# Designing a nanobody against Blastopirellula marina HPr

This site on the phosphocarrier protein HPr poses a mixed chemical problem. Its helices present alanines and leucines among charged side chains, beside an acidic tail, so a binder must cover nonpolar surface without stranding charges. The structures and outcomes described here are all model predictions, untested by experiment.

Target sequence: MGGGRRRTYRRIDSAPRRLNRNLSVGEMTHQHATRRIVIKNQQGLHARPADAFVKLANQFQANVEIERDTLRVSGKSILDLLTLVAEQGVQLTIIADGPDAEAAADALAALVDTFVEEDEQPDTQPD

Starting nanobody: QVQLQESGGGLVQPGGSLRLSCAASGSVGRILFMGWYRQVPGKERELVATISRGGRAIFADSARGRFTISRGNAKNTVYLQMNNLKPEDTAVYYCWSFTLSRGSYDTWGQGTQVTVSS

Computed backbone of the complex, before any changes:
Amino acid sequence: MGGGRRRTYRRIDSAPRRLNRNLSVGEMTHQHATRRIVIKNQQGLHARPADAFVKLANQFQANVEIERDTLRVSGKSILDLLTLVAEQGVQLTIIADGPDAEAAADALAALVDTFVEEDEQPDTQPD
Amino acid sequence: QVQLQESGGGLVQPGGSLRLSCAASGSVGRILFMGWYRQVPGKERELVATISRGGRAIFADSARGRFTISRGNAKNTVYLQMNNLKPEDTAVYYCWSFTLSRGSYDTWGQGTQVTVSS
């Protein structure tokens, strides 16, 4: 029985004073979230939307992966995302694990929903 | 080049409320999300709430149920209504925007202190 772990337990990571927060202790706030999405923009997950995805994912502490069929890659690496070759119509799964995983998955799914508008509005200050 | 101006922070007793405001100016047409992060000294910043251009609100678990985020009509202003505040909500709150603009995707405000203390 791992004796010492009791007293220095996760609660101690803690922000002990507040009961309302699920942070209930840092380790206990681990979340797992998945969200299925479909790439709907004509040009697919090309470099520009992939870069936006990576930048948004990096605002979250959670680990983020993206799965297409049997291929699973880091959602925080643009090179990894581009290897998915996710063209229009492709289904992907966002997989997030960490203290803010639900928020990360929700934000990233919402970002993907904007890709249609961004392709239709060439953004563009090409300079 | 988005600029963000926050206001509304301050000192409040536990159980109290505050409303934070953030106004965006500059190249605001490409803003996809606006929202709020907070940072306790010595820790990484964390999401509090954000709202997408389509109106979808996204909350951290610590904020869900207590905080509301909304966007001003016809303005690029976002409001964070914080109710039932607790000492652990004490932090510097930063307005944040995410855009698809050249160079940097995110822009941060200067931060406003929220202190919850009896």
């Amino acid at each position: 029985m791992g004796g010492g772990r009791r007293r220095t337990y996760r609660r101690i990571d803690s922000a002990p004073r507040r009961l309302n927060r699920n942070l209930s202790v840092g380790e206990m706030t681990h979340q797992h979230a998945t969200r299925r999405i479909v790439i709907k923009n004509q040009q697919g997950l090309h470099a520009r939307p992939a870069d936006a995805f990576v930048k948004l994912a990096n605002q979250f502490q959670a680990n983020v992966e993206i799965e297409r069929d049997t291929l699973r890659v880091s959602g925080k690496s643009i090179l990894d995302l581009l290897t998915l070759v996710a063209e229009q119509g492709v289904q992907l799964t966002i997989i997030a694990d960490g203290p803010d995983a639900e928020a990360a998955a929700d934000a990233l799914a919402a970002l993907v929903d904007t890709f249609v508008e961004e392709d239709e509005q060439p953004d563009t200050q090409p300079d | 080049q988005v600029q963000l101006q926050e206001s509304g922070g301050g000192l409040v007793q536990p159980g109290g409320s505050l409303r934070l405001s953030c106004a965006a100016s500059g190249s605001v047409g490409r803003i996809l999300f606006m929202g709020w992060y907070r940072q306790v000294p010595g820790k990484e910043r964390e999401l509090v709430a954000t709202i997408s251009r389509g109106g979808r609100a996204i909350f951290a678990d610590s904020a869900r149920g207590r905080f509301t985020i909304s966007r001003g009509n016809a303005k690029n202003t976002v409001y964070l209504q914080m109710n039932n505040l607790k000492p652990e909500d004490t932090a510097v709150y930063y307005c944040w925007s995410f855009t698809l603009s050249r160079g940097s995707y995110d822009t941060w405000g200067q931060g406003t202190q929220v202190t919850v203390s009896s």

Residues are numbered sequentially along each chain, not by an antibody scheme. Mutations are always in the nanobody, mostly in its binding loops, CDR1 to CDR3. Each candidate is made from, and compared with, the reference: the best design so far.

## Glycine in place of Ser101, tryptophan in place of Arg102, alanine in place of Ser104

Predicted affinity increases greatly, and this candidate becomes the reference. Neither CDR3 serine had a steady contact. Now, in a shifted pose, the Gly101 backbone hydrogen-bonds to HPr's Arg48, while Ala104 packs against its Ala52 and makes backbone hydrogen bonds to Asp51 and Lys55. Trp102 gives up arginine's hold on the target's tail and only grazes Asp123. Closer seating of the loop may explain the gain, but no mutation is isolated.

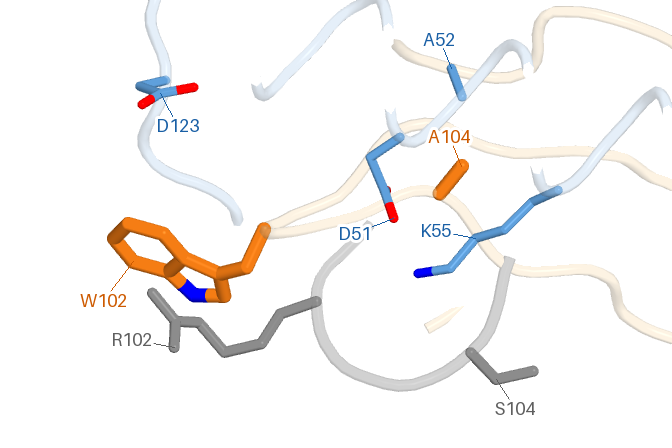
Tryptophan in place of Arg102 and alanine in place of Ser104 near HPr's Asp51, Ala52, Lys55 and Asp123, with old side chains gray, new ones orange and target residues blue. These views use one predicted model apiece and draw its polar contacts as dashes; the discussion ignores those that don't recur across predictions.

## Threonine in place of Arg30, asparagine in place of Arg53, tyrosine in place of Leu100

Predicted affinity decreases sharply. The arginines, in CDR1 and CDR2, both formed salt bridges with HPr's Glu118, and their neutral replacements find no steady partner. Tyr100 adds packing on the target's Pro49 and Ala52, apparently too little to compensate.

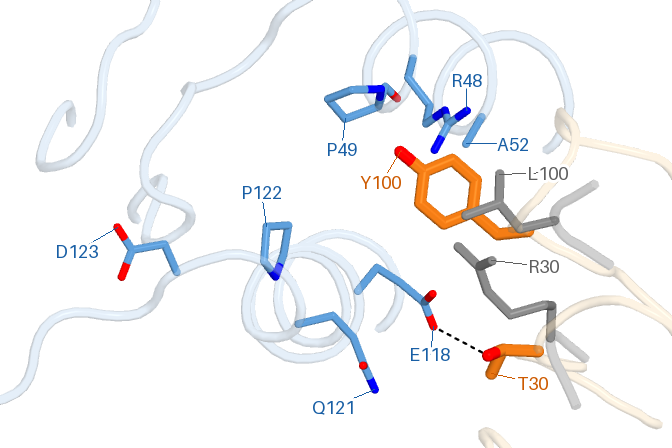
Tyrosine in place of Leu100 and threonine in place of Arg30, with HPr's Arg48, Pro49, Ala52 and Glu118.

## Tyrosine in place of Ser27

Predicted affinity increases, making this the new reference. The CDR1 serine scarcely reached HPr's Asp127, whereas tyrosine lies along Asp123, Thr124 and Gln125 and hydrogen-bonds to the Thr124 backbone. Its broad ring plausibly gives the tail a surface to rest on. The pose also shifts, bringing the nanobody's Arg30 against the target's Glu117 and Glu120.

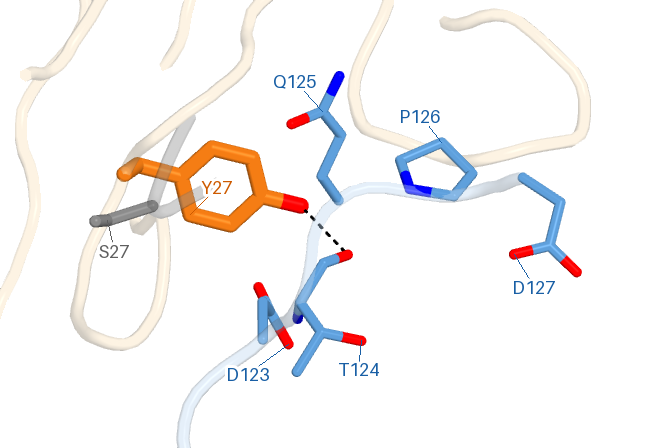
Tyrosine in place of Ser27 beside HPr's Asp123 through Asp127.

## Phenylalanine in place of Gly29, valine in place of Phe33, leucine in place of Gly103

Predicted affinity decreases steeply, and no reliable binding pose emerges. In the reference, CDR1's Phe33 covers HPr's Leu56, Ala107, Ala110 and Leu111. Valine may be too short for this nonpolar patch, though replacing the glycines could also distort both loops.

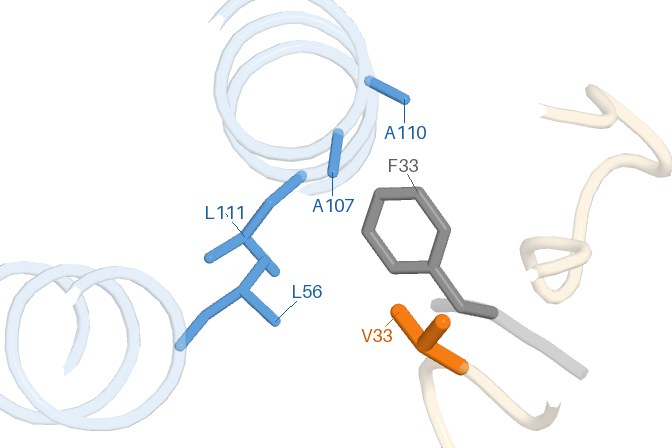
Valine in place of Phe33, with HPr's Leu56, Ala107, Ala110 and Leu111.

## Phenylalanine in place of Ile58

There is a large decrease in predicted affinity. Both CDR2 side chains pack against HPr's Ala103, Asp106 and Ala107, so these contacts do not explain it. The pose shifts, perhaps to accommodate the larger ring.

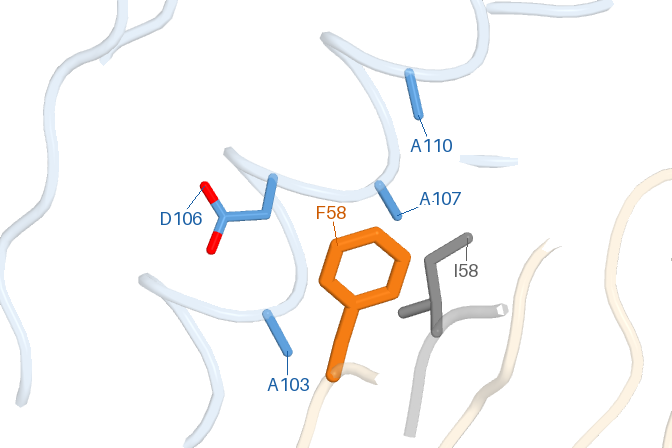
Phenylalanine in place of Ile58 beside HPr's Ala103, Asp106 and Ala107.

## Asparagine in place of Asp106

Predicted affinity decreases. The nanobody's CDR3 aspartate hydrogen-bonded to HPr's Gln59, while asparagine merely rests against it in a shifted pose. The neutral amide is probably a weaker acceptor than the carboxylate.

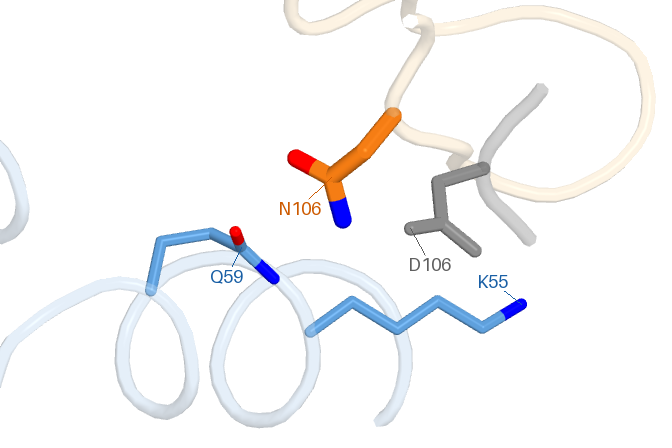
Asparagine in place of the nanobody's Asp106, near HPr's Lys55 and Gln59.

## Valine in place of Tyr27, glycine in place of Arg53, tyrosine in place of Ala104

Predicted affinity decreases heavily, with no dependable pose. The candidate loses the ring against the tail and Arg53's salt bridges to HPr's Glu117, Glu120 and Asp123. It also puts bulk where Ala104 sat close to the helix. Any of these could be responsible.

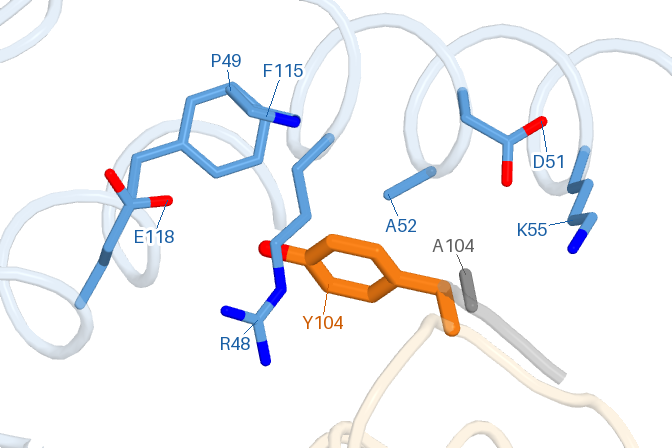
Tyrosine in place of Ala104, near HPr's Asp51, Ala52 and Lys55.

## Leucine in place of Phe33

This mutation causes a large decrease in predicted affinity and leaves the pose uncertain. Leucine preserves hydrophobicity, which suggests that the patch around HPr's Leu56 and Leu111 also needs phenylalanine's reach and flat shape.

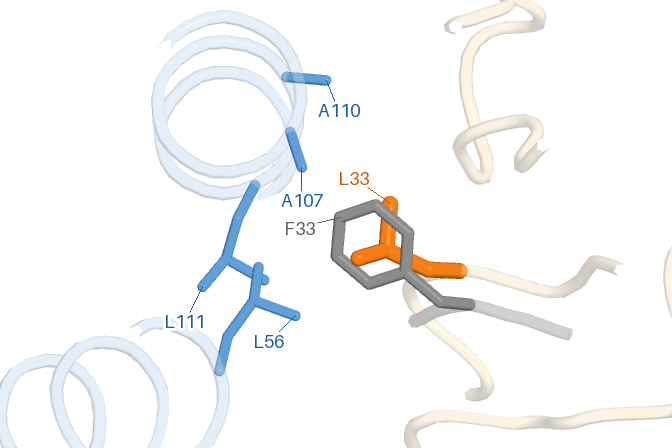
Leucine in place of Phe33, with HPr's Leu56, Ala107, Ala110 and Leu111.

## Serine in place of Tyr27, glycine in place of Arg30, leucine in place of Phe33

Predicted affinity decreases sharply, again without a credible pose. CDR1 loses the side chains that met HPr's tail, Glu117 and Glu120. Leu33 alone already has this effect, so the other mutations cannot be judged.

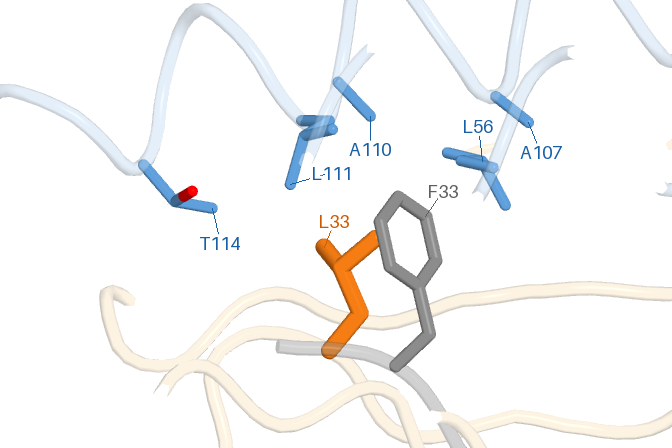
Leucine in place of Phe33, near HPr's Leu56, Leu111 and Thr114.

## Phenylalanine in place of Leu32

Predicted affinity is essentially unchanged, and the reference stays. The CDR1 leucine only brushed HPr's Leu111 and Thr114, while the ring packs on both and on Ala110. The pose shifts and the nanobody's Arg30 changes partners, so gains and losses may cancel.

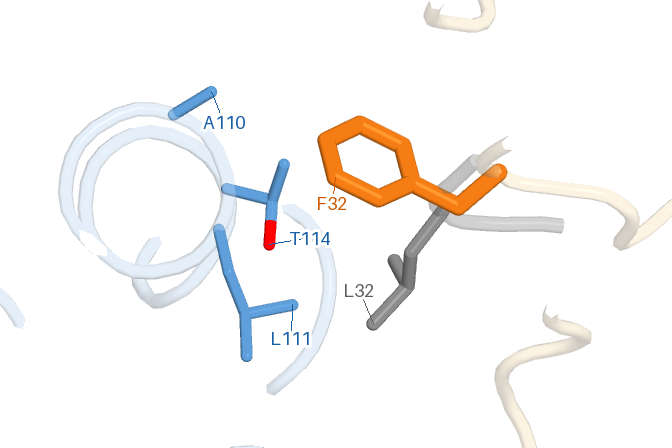
Phenylalanine in place of Leu32 beside HPr's Ala110, Leu111 and Thr114.

## Valine in place of Ile31, tryptophan in place of Phe33, glutamine in place of Gly103

Predicted affinity decreases markedly. Trp33 keeps HPr's Ala107 and Ala110 but loses Leu56 and Leu111, hinting that a bigger ring fits poorly. Position 31 also loses its backbone hydrogen bond to the target's Asp123, and Gln103 makes only glancing contact.

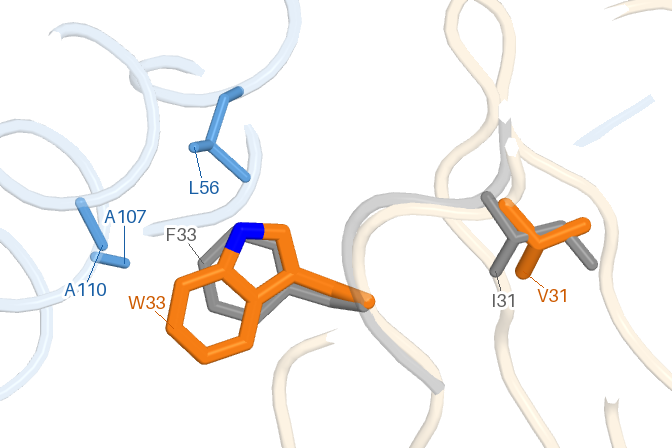
Tryptophan in place of Phe33 and valine in place of Ile31, with HPr's Leu56, Ala107 and Ala110.

## Lysine in place of Gly29, isoleucine in place of Phe59, glutamate in place of Leu100

The decrease in predicted affinity is large. Leu100 packed on HPr's Arg48, whereas glutamate lands on Thr114 near Glu117, where repulsion is likely. Lys29 trades a backbone hydrogen bond with the target's Asp123 for contact with Asp127, and CDR2 position 59 loses a faint touch on Ala103.

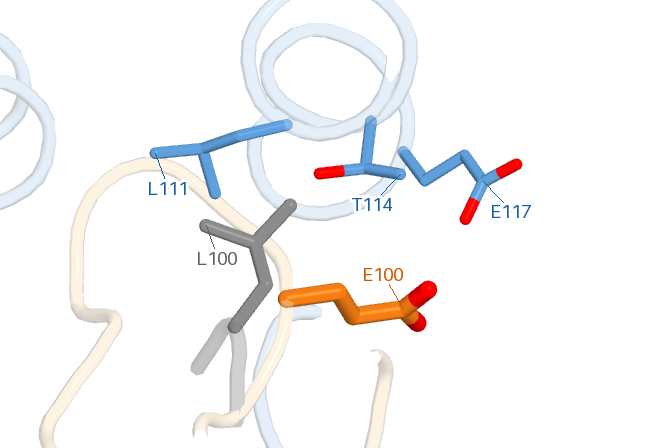
Glutamate in place of Leu100, near HPr's Leu111, Thr114 and Glu117.

## Valine in place of Leu100

Predicted affinity decreases greatly. As the pose shifts, the shorter CDR3 side chain leaves HPr's Arg48 for Glu118. Leucine's length and shape seem to matter beyond simple hydrophobicity.

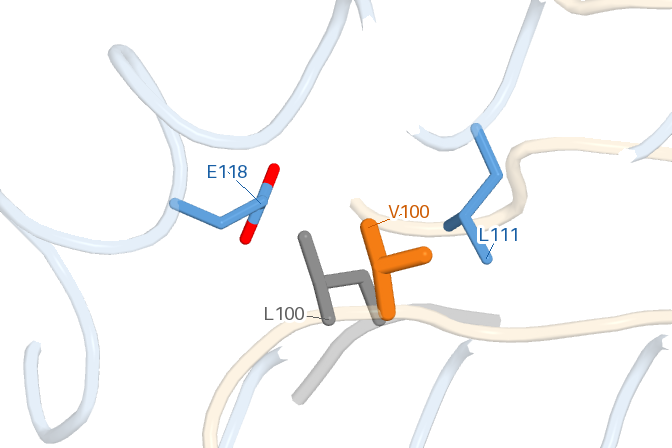
Valine in place of Leu100, with HPr's Leu111 and Glu118.

## Serine in place of Tyr27, phenylalanine in place of Ile58, serine in place of Ala104

Predicted affinity decreases steeply. Neither serine holds a steady contact, so the grip on HPr's tail and the backbone bonds to its Asp51 and Lys55 are lost. Phe58, already costly alone, no longer packs on the target's Ala107.

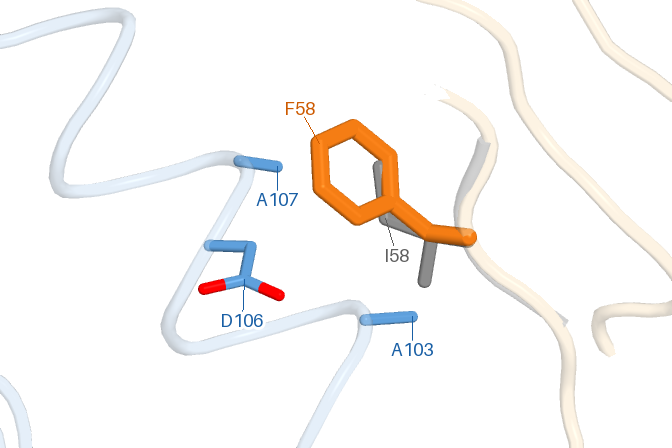
Phenylalanine in place of Ile58, near HPr's Ala103, Asp106 and Ala107.

## Leucine in place of Gly54, glutamate in place of Gly103, asparagine in place of Asp106

Predicted affinity increases, and all three mutations enter the reference. In CDR2, Leu54 packs on HPr's Asp113 and Thr114, where glycine had no steady contact. In CDR3, Glu103 forms a salt bridge with the target's Lys55, despite the like charge of nearby Asp51, which glycine only skimmed. Asn106 again just rests on HPr's Gln59. Since it was unfavorable alone, the gain probably comes from one or both of the others.

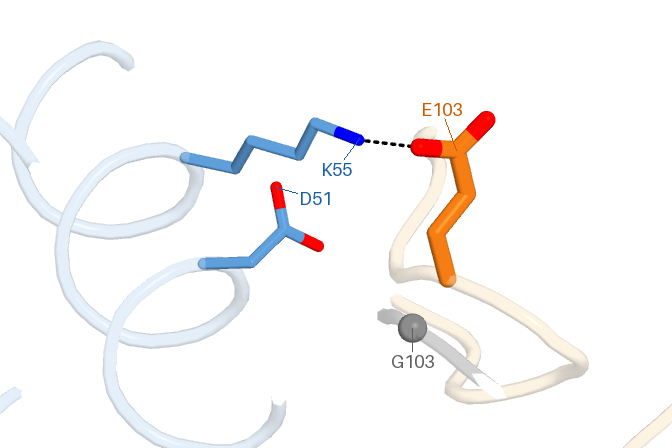
Glutamate in place of Gly103 beside HPr's Asp51 and Lys55.

## Methionine in place of Arg56, asparagine in place of Ile58, methionine in place of Phe98

Predicted affinity decreases sharply, and no trustworthy pose is found. The candidate gives up CDR2's salt bridge from Arg56 to HPr's Asp106, puts a polar group by the target's Ala103 and Ala107, and removes a CDR3 ring. Their effects cannot be separated.

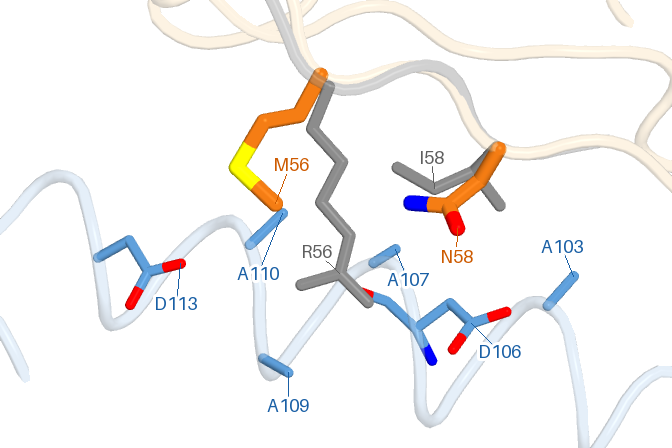
Methionine in place of Arg56 and asparagine in place of Ile58, overlaid on the reference pose near HPr's Ala103, Asp106, Ala107 and Ala110.

## Threonine in place of Phe98

A large decrease in predicted affinity follows, with the pose unresolved. Phe98 lay across HPr's Ala52, Lys55 and Leu56, and small, polar threonine presumably cannot cover that helix face.

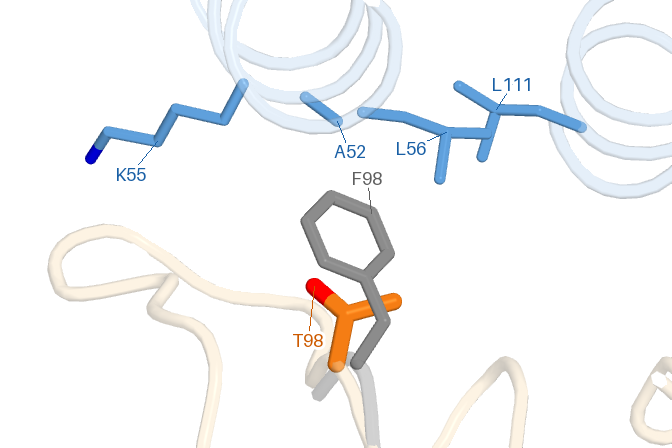
Threonine in place of Phe98, overlaid on the reference pose with HPr's Ala52, Lys55 and Leu56.

## Serine in place of Tyr27

Predicted affinity decreases greatly. In this reference, tyrosine packs on HPr's Asp127. Serine makes no steady contact, the pose shifts, and the nanobody's Arg53 loses its salt bridge to that aspartate. The ring may therefore help position the tail.

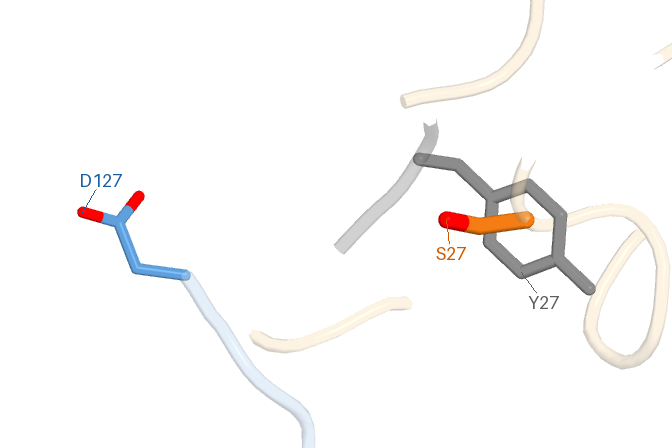
Serine in place of Tyr27, with HPr's Asp127.

## What the target wants

The best design carries Tyr27, Leu54, Gly101, Trp102, Glu103, Ala104 and Asn106. Its modelled interface is confident, and its predicted affinity is far above that of the start.

Final nanobody: QVQLQESGGGLVQPGGSLRLSCAASGYVGRILFMGWYRQVPGKERELVATISRLGRAIFADSARGRFTISRGNAKNTVYLQMNNLKPEDTAVYYCWSFTLGWEAYNTWGQGTQVTVSS

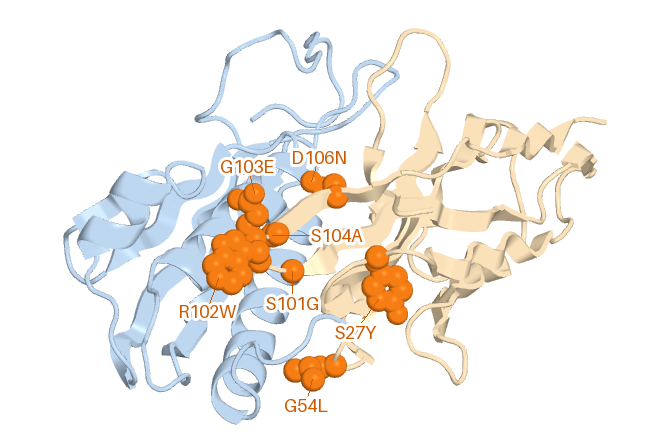
The whole final complex, with HPr pale blue, the nanobody pale orange and side chains that differ from the start as orange spheres.

The predictions favor closely fitted nonpolar side chains on HPr's helices: Phe33 and Phe98 around the target's Leu56, Ile58 by its Ala103 and Ala107, and Leu100 against its Arg48. They also favor tyrosine at position 27, against the tail.

Combined mutations give less direct support to small residues at 101 and 104, whose backbones hydrogen-bond to the target, and to leucine at 54. The same holds for arginines at 30, 53 and 56 facing acidic residues, and glutamate at 103 facing HPr's Lys55.

The predictions argue against shrinking the aromatic side chains, placing a ring at 58, shortening Leu100 or stripping away the arginines. Extra contact alone, as at position 32, need not raise predicted affinity.